Engineer: The target is a DUF4158 domain-containing protein from Actinomycetes, possibly just one domain of it: MARLRSFPEIGRVELIRHFTLTDADEAFLRKFRTGRNLFGAAVQLCALPWLGYVPDDVSSAPAAAVGRLSQCLGVPMGELRDYGARSQTRTDHLREIAAYAGWRCAAGTMSSSPSRCGA

The starting binder is a nanobody, numbered sequentially rather than by an antibody scheme: DVQLQESGGGLVQAGGSLRLSCAASGSFSSADWAGWWRQAPGKEREFVARIESDGDTDLADSVKGRFTISIDSAENTLALQMNRLKPEDTAVYYCFAYASGGYWGQGTQVTVSS

A model of the two together, with the target as the first chain:
Amino acid sequence: MARLRSFPEIGRVELIRHFTLTDADEAFLRKFRTGRNLFGAAVQLCALPWLGYVPDDVSSAPAAAVGRLSQCLGVPMGELRDYGARSQTRTDHLREIAAYAGWRCAAGTMSSSPSRCGA
Amino acid sequence: DVQLQESGGGLVQAGGSLRLSCAASGSFSSADWAGWWRQAPGKEREFVARIESDGDTDLADSVKGRFTISIDSAENTLALQMNRLKPEDTAVYYCFAYASGGYWGQGTQVTVSS
Repeated sequence: MARLRSFPEIGRVELIRHFTLTDADEAFLRKFRTGRNLFGAAVQLCALPWLGYVPDDVSSAPAAAVGRLSQCLGVPMGELRDYGARSQTRTDHLREIAAYAGWRCAAGTMSSSPSRCGA
Repeated sequence: DVQLQESGGGLVQAGGSLRLSCAASGSFSSADWAGWWRQAPGKEREFVARIESDGDTDLADSVKGRFTISIDSAENTLALQMNRLKPEDTAVYYCFAYASGGYWGQGTQVTVSS
């Protein structure tokens, strides 16, 4: 299955449900140390349960979702473009995020819930 | 949990300087990062400067070379030194700190007259 390169549009229900960090999420994300890395990792962490995967172009994340996290974390939205340019970094972070979220792939993709694996 | 209070705002002529300070109820040295944002009337809040826990700083392109961010550990304050101010620097300036969550101050007005 081909991976989606860009993020789809997000509705208000999905925005609030998936782009709201818990205290546990924030404690986990602190391992990434810098504002840019933590912000980029947060976008990937929120996308994973929403979509069942993380699109390749992280900087294409919907402005409303990015803005919500940007204000929560105090990191400018533009940092996401810089984060997205480092494909090796994004892949390494996604591996750690998938482990934290409990995602396992049975069909070559990841799932943190019994409802979805693959894309 | 962390309360932030800005001070040092005011009216200044173009070309002048101001120093903003932000006092916190928690320690800035234990924060993951802290910084300054600003919001002009009718515009979105925009990034100005950030200082990371390791001391690394990052500034918006529009203020590089003119503004300096620092932490005074003895006073437990975050400071923004603003030099060569321009009318376009006019805004409400907000202090921010990330320490087990993000915390915002209530803002201080900076007005730069031509």

How does it sit?

Analyst: Every structure and binding effect here is predicted; no binder has been made or tested. The nanobody's Trp33, Trp37, Phe47 and Phe96 together cover the target's stretch from Leu73 to Pro76, with Trp33 also reaching target Thr34, Gly35 and Leu38. Binder Tyr98 lies against target Leu38 and Leu73 and hydrogen-bonds to Glu26. Binder Asp32 and Arg50 form salt bridges with target Arg30 and Glu79, respectively.

Engineer: What is your best estimate for binding with phenylalanine in place of Trp33 and valine in place of Tyr98?

Analyst: It weakens greatly, by this estimate, and no reliable pose emerges. Both edits shrink side chains that cover target Leu38 and Leu73, and both remove a hydrogen-bonding group. This design cannot separate their effects.

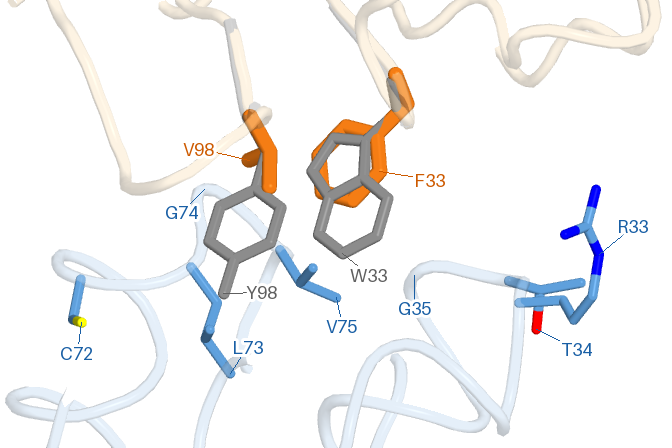
Phenylalanine at 33, from the design with valine at 98, near target Thr34, Gly35 and Leu73, with old side chains gray, new ones orange and target residues blue. In every panel, a dashed line is a polar contact in that particular model; only those that persist from model to model count as bonds in the text.

Engineer: Is leucine in place of Gly101, in CDR3, predicted to improve on the parent sequence?

Analyst: No, a large step backward, with no dependable placement on the target. The glycine only grazes target Glu26, and a greasy side chain may be a poor neighbor for that acid.

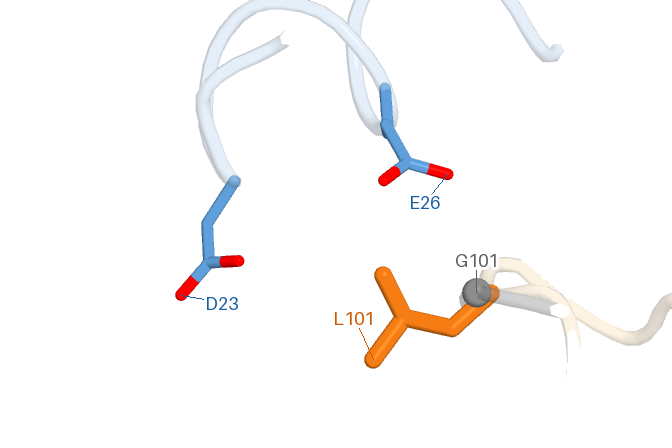
Leucine in place of Gly101, with target Asp23 and Glu26.

Engineer: Would leucine in place of Arg50, with serine in place of Tyr98, make a stronger or weaker candidate?

Analyst: Far weaker, it seems, and the predicted pose becomes uncertain. Leucine cannot pair with target Glu79, and serine lacks the ring that covers target Leu38 and Leu73. Either loss could be responsible.

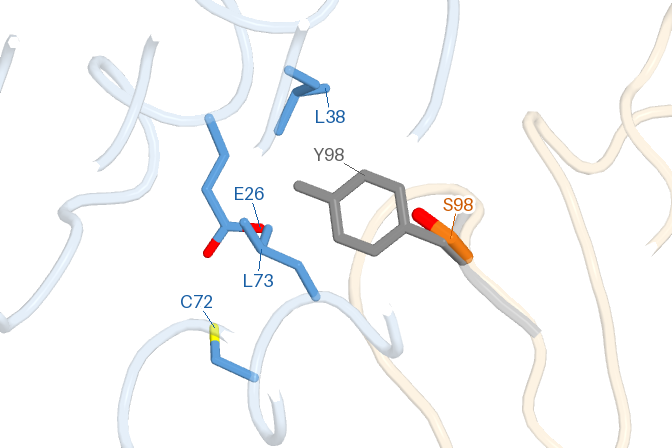
Serine in place of Tyr98, with target Glu26, Leu38 and Leu73.

Engineer: Does threonine in place of Phe96 strengthen, weaken or preserve binding?

Analyst: It weakens it sharply, by this estimate, leaving no convincing pose. Phe96, at the base of CDR3, rests on target Leu73 and Gly74, which a short side chain probably cannot cover.

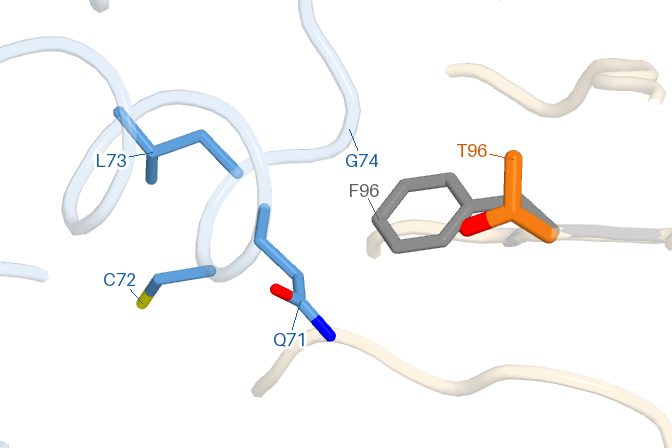
Threonine in place of Phe96, with target Leu73 and Gly74.

Engineer: Would tyrosine in place of Ala99, with aspartate in place of Ser100, be an improvement?

Analyst: Yes, a predicted improvement, and this becomes the parent sequence. In CDR3, Ala99 has no lasting contact, whereas Tyr99 makes a backbone hydrogen bond to target Arg30. Asp100, like the serine, only brushes target Glu26 and Arg30. The new bond may help, but neither edit can take the credit alone.

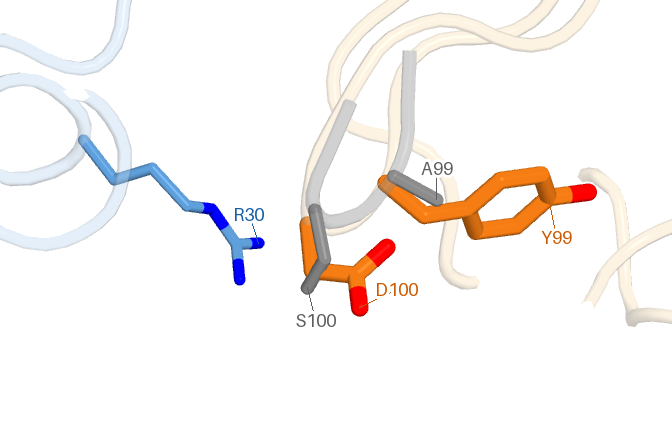
Tyrosine at 99 and aspartate at 100, with target Arg30.

Engineer: Is the candidate stronger or weaker with tyrosine in place of Asp58, in CDR2?

Analyst: Much weaker in the prediction, with no trustworthy pose. Asp58 sits near target Glu79, so removing a like charge might look helpful, and the contacts don't explain the result. Perhaps the ring is too bulky here.

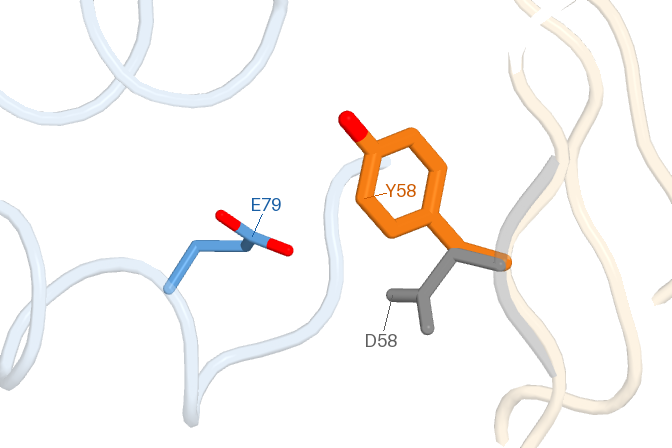
Tyrosine in place of Asp58, with target Glu79.

Engineer: What do you estimate for phenylalanine in place of Trp33 on its own?

Analyst: Predicted binding weakens greatly, and the pose is unresolved. In the parent sequence, this CDR1 tryptophan lies against target Thr34, Gly35, Leu38 and Val75 and hydrogen-bonds to the backbone at Leu73 and Gly74. Phenylalanine is smaller and has no ring NH, so being aromatic is apparently not enough.

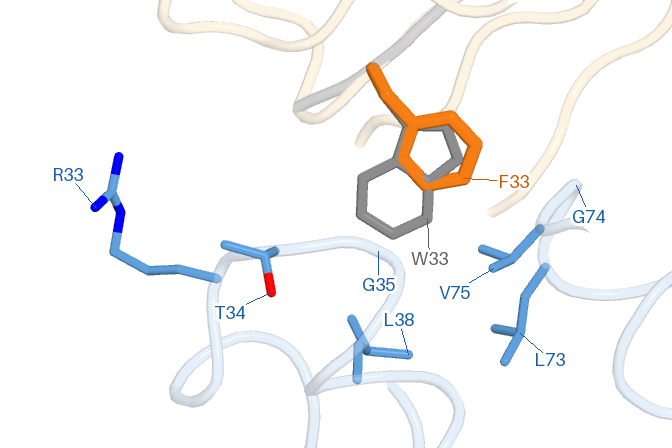
Phenylalanine in place of Trp33, with target Thr34, Gly35, Leu38, Leu73 and Gly74.

Engineer: Is glutamine in place of Arg50, in CDR2, expected to be an improvement?

Analyst: No, a predicted step backward. The salt bridge to target Glu79 gives way to contact with target Pro76, and binder Trp33 picks up contact with target Leu73. That added packing apparently does not repay the lost charge pair.

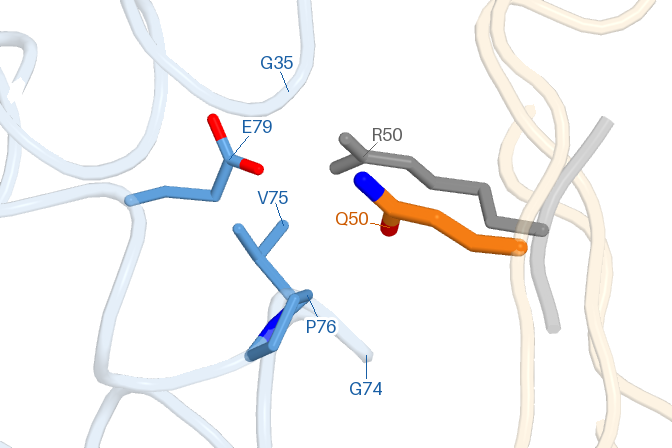
Glutamine in place of Arg50, with target Pro76 and Glu79.

Engineer: Would isoleucine in place of Gly102, in CDR3, give a stronger or weaker candidate?

Analyst: Far weaker, it seems, with no clear predicted pose. The glycine hardly meets target Cys72, so lost contacts explain little. A branched side chain may crowd this spot or restrict the loop's backbone.

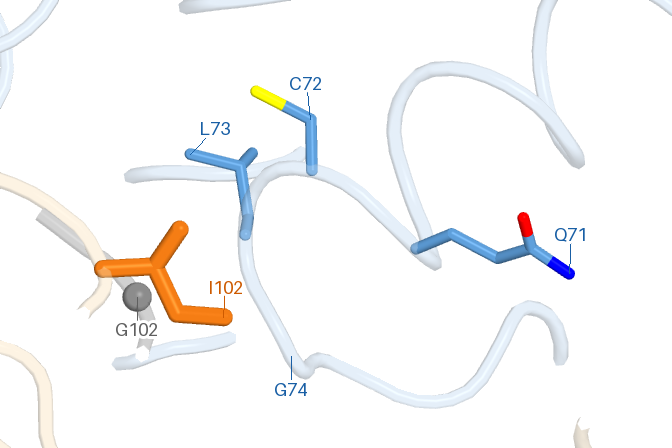
Isoleucine in place of Gly102, with target Gln71, Cys72 and Leu73.

Engineer: What does arginine in place of Gly101 do to binding?

Analyst: It strengthens it, by this estimate, and joins the parent sequence. Where glycine skims target Glu26, arginine skims both Asp23 and Glu26. Such light contact suggests general attraction to these acids, which leucine could not offer.

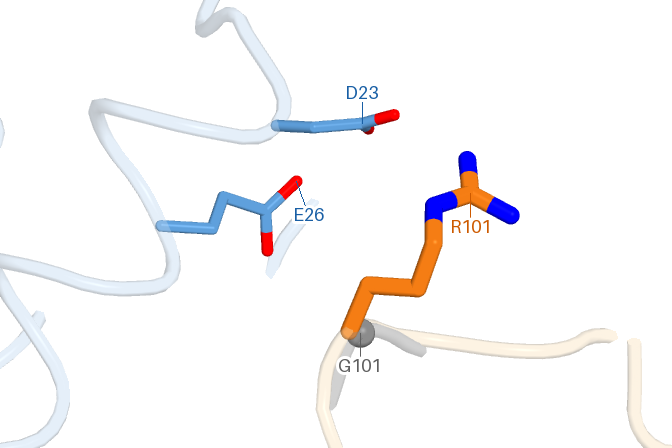
Arginine in place of Gly101, with target Asp23 and Glu26.

Engineer: Does leucine in place of Tyr98, with glutamine in place of Tyr99, improve on that parent sequence?

Analyst: No, a large predicted setback, without a credible pose. Tyr98 now lies against target Arg30 as well as Leu38 and Leu73, and leucine cannot copy its hydrogen bond to Glu26. Glutamine could in principle keep Tyr99's backbone bond to target Arg30, but the edits' shares are unknown.

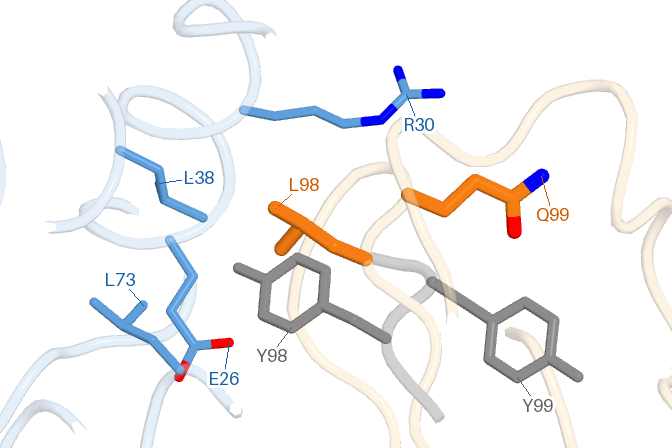
Leucine at 98 and glutamine at 99, with target Glu26, Arg30, Leu38 and Leu73.

Engineer: Stronger or weaker with glutamine in place of Arg101?

Analyst: Weaker, the prediction suggests. Glutamine makes the same faint contact with target Asp23 and Glu26 but is neutral, which supports the idea that positive charge is what helps here.

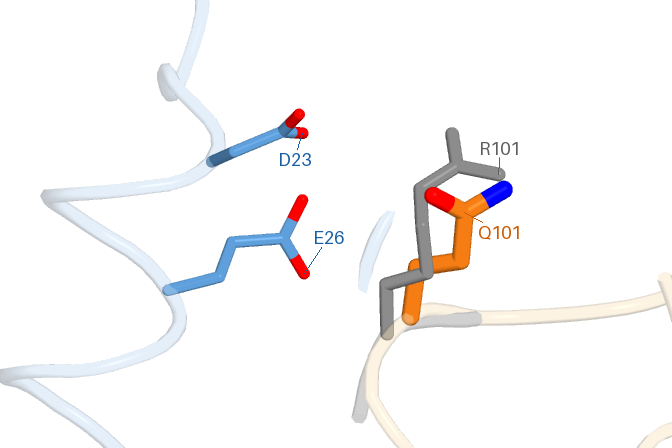
Glutamine in place of Arg101, with target Asp23 and Glu26.

Engineer: What is your estimate for methionine in place of Trp33?

Analyst: Binding weakens greatly, by this estimate, and no firm pose appears. Methionine is hydrophobic, but its flexible chain offers neither a broad flat face nor a donor for the target backbone at Leu73 and Gly74.

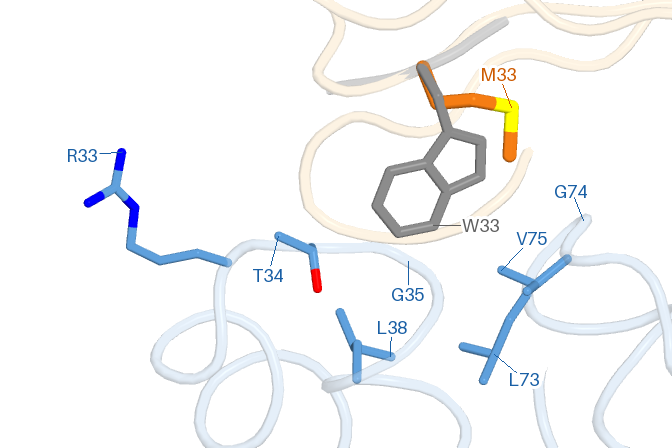
Methionine in place of Trp33, with target Leu38, Leu73, Gly74 and Val75.

Engineer: Is valine in place of Trp33 predicted to be an improvement?

Analyst: No, a major step backward, again without a reliable pose. Valine is probably too short to span target Thr34, Leu38 and Val75, and like phenylalanine and methionine it has no side-chain hydrogen-bond donor.

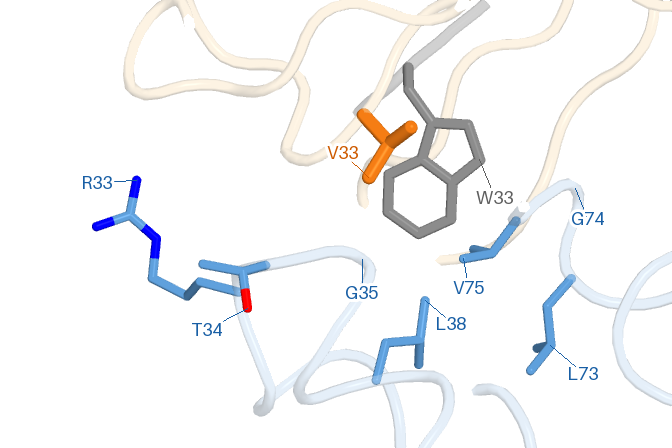
Valine in place of Trp33, with target Thr34, Leu38 and Val75.

Engineer: Would valine in place of Phe96 make a stronger or weaker candidate?

Analyst: Far weaker, it seems, and the modelled placement is doubtful. Nonpolar valine fares poorly just as threonine does, suggesting that contact with target Leu73 and Gly74 depends on the ring's size or shape.

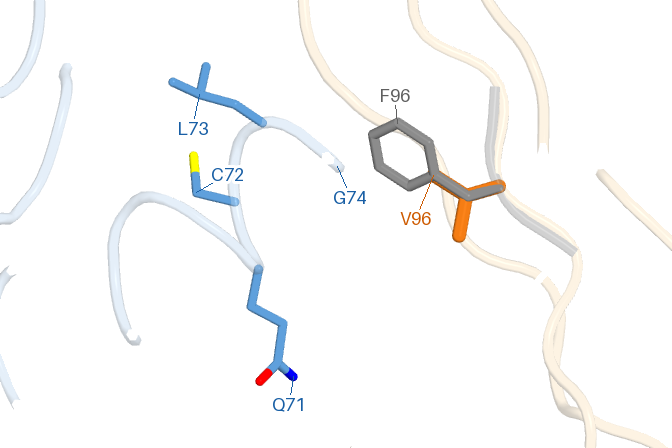
Valine in place of Phe96, with target Leu73 and Gly74.

Engineer: Does glutamine in place of Tyr98 strengthen, weaken or preserve binding?

Analyst: It weakens it sharply, by this estimate, with no settled pose. Glutamine can form hydrogen bonds, but probably cannot reach target Glu26 while covering Leu38 and Leu73 as tyrosine does. This edit alone is enough for a large predicted loss.

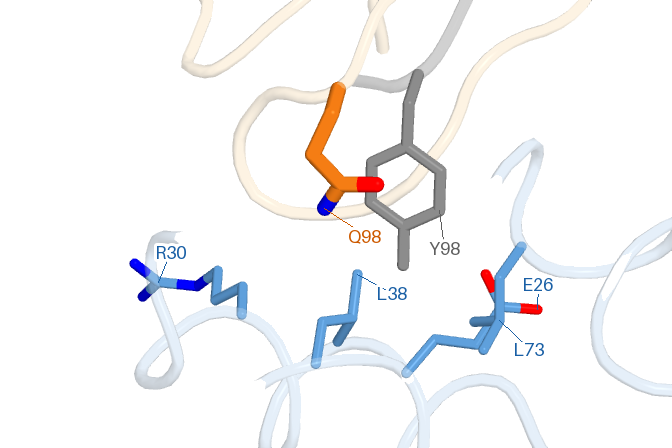
Glutamine in place of Tyr98, with target Glu26, Arg30, Leu38 and Leu73.

Engineer: Is glutamate in place of Asp100 an improvement?

Analyst: No, it is predicted to be roughly equal, so aspartate stays. Both acids only brush target Glu26 and Arg30, and the extra length adds no contact.

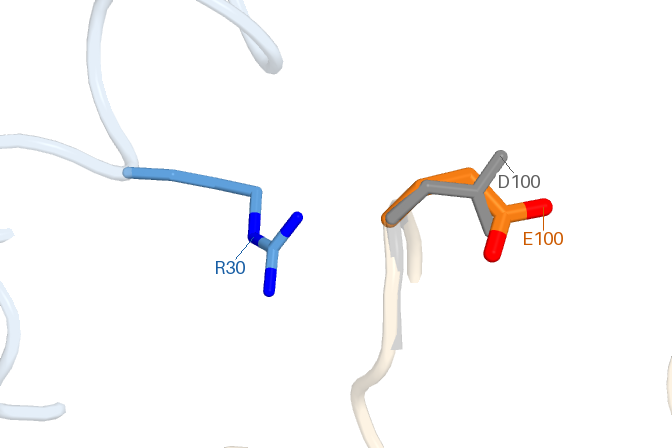
Glutamate in place of Asp100, with target Arg30.

Engineer: Stronger or weaker with leucine in place of Asp32, in CDR1?

Analyst: Stronger, the prediction suggests, and the edit is kept. The salt bridge with target Arg30 becomes a packing contact, plausibly along the arginine's hydrocarbon stem. Elsewhere, binder Arg101 gains a salt bridge with target Asp23, Glu52 a hydrogen bond to the backbone of target Gly35, and Trp33 contact with target Leu73, while Tyr98 loses contact with target Arg30. The benefit may lie partly in these shifts.

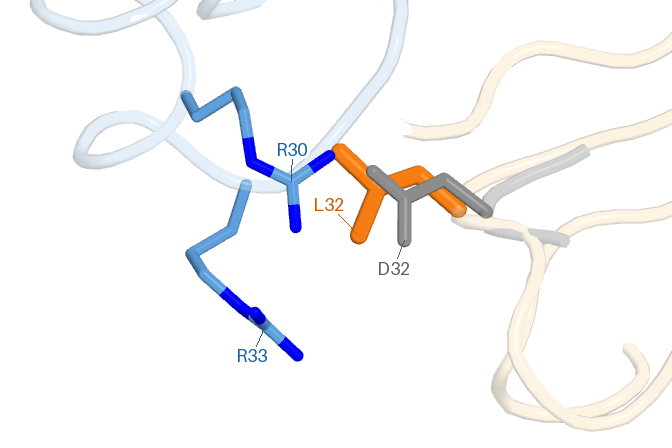
Leucine in place of Asp32, with target Arg30 and Arg33.

Engineer: Which design comes out best overall?

Analyst: The one carrying Leu32, Tyr99, Asp100 and Arg101, which has a confidently modelled interface and is predicted to bind far better than the start. Its sequence is: DVQLQESGGGLVQAGGSLRLSCAASGSFSSALWAGWWRQAPGKEREFVARIESDGDTDLADSVKGRFTISIDSAENTLALQMNRLKPEDTAVYYCFAYYDRGYWGQGTQVTVSS

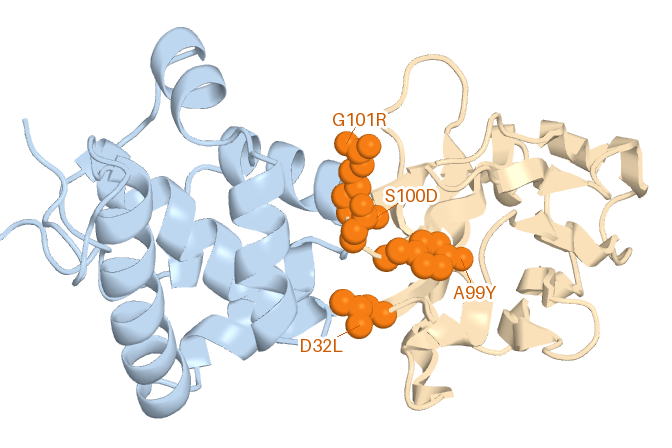
The final complex, with the target pale blue, the binder pale orange and the side chains that differ from the start as orange spheres.

Engineer: What does this target want from a binder?

Analyst: The predictions favor an aromatic core over target Leu38 and Leu73 to Pro76: tryptophan at binder position 33 for breadth and backbone hydrogen bonding, phenylalanine at 96, and tyrosine at 98, which also reaches target Glu26. Framework Trp37, Phe47 and Trp104 add contacts, though no design varies them.

Around that core, they favor arginine at 50 for target Glu79 and at 101 for target Asp23. Facing target Arg30, they favor leucine over aspartate at 32, and tyrosine at 99 together with an acid at 100. They argue against shrinking the aromatics at 33, 96 and 98, neutralizing either arginine, or placing tyrosine at 58, leucine at 101 or isoleucine at 102.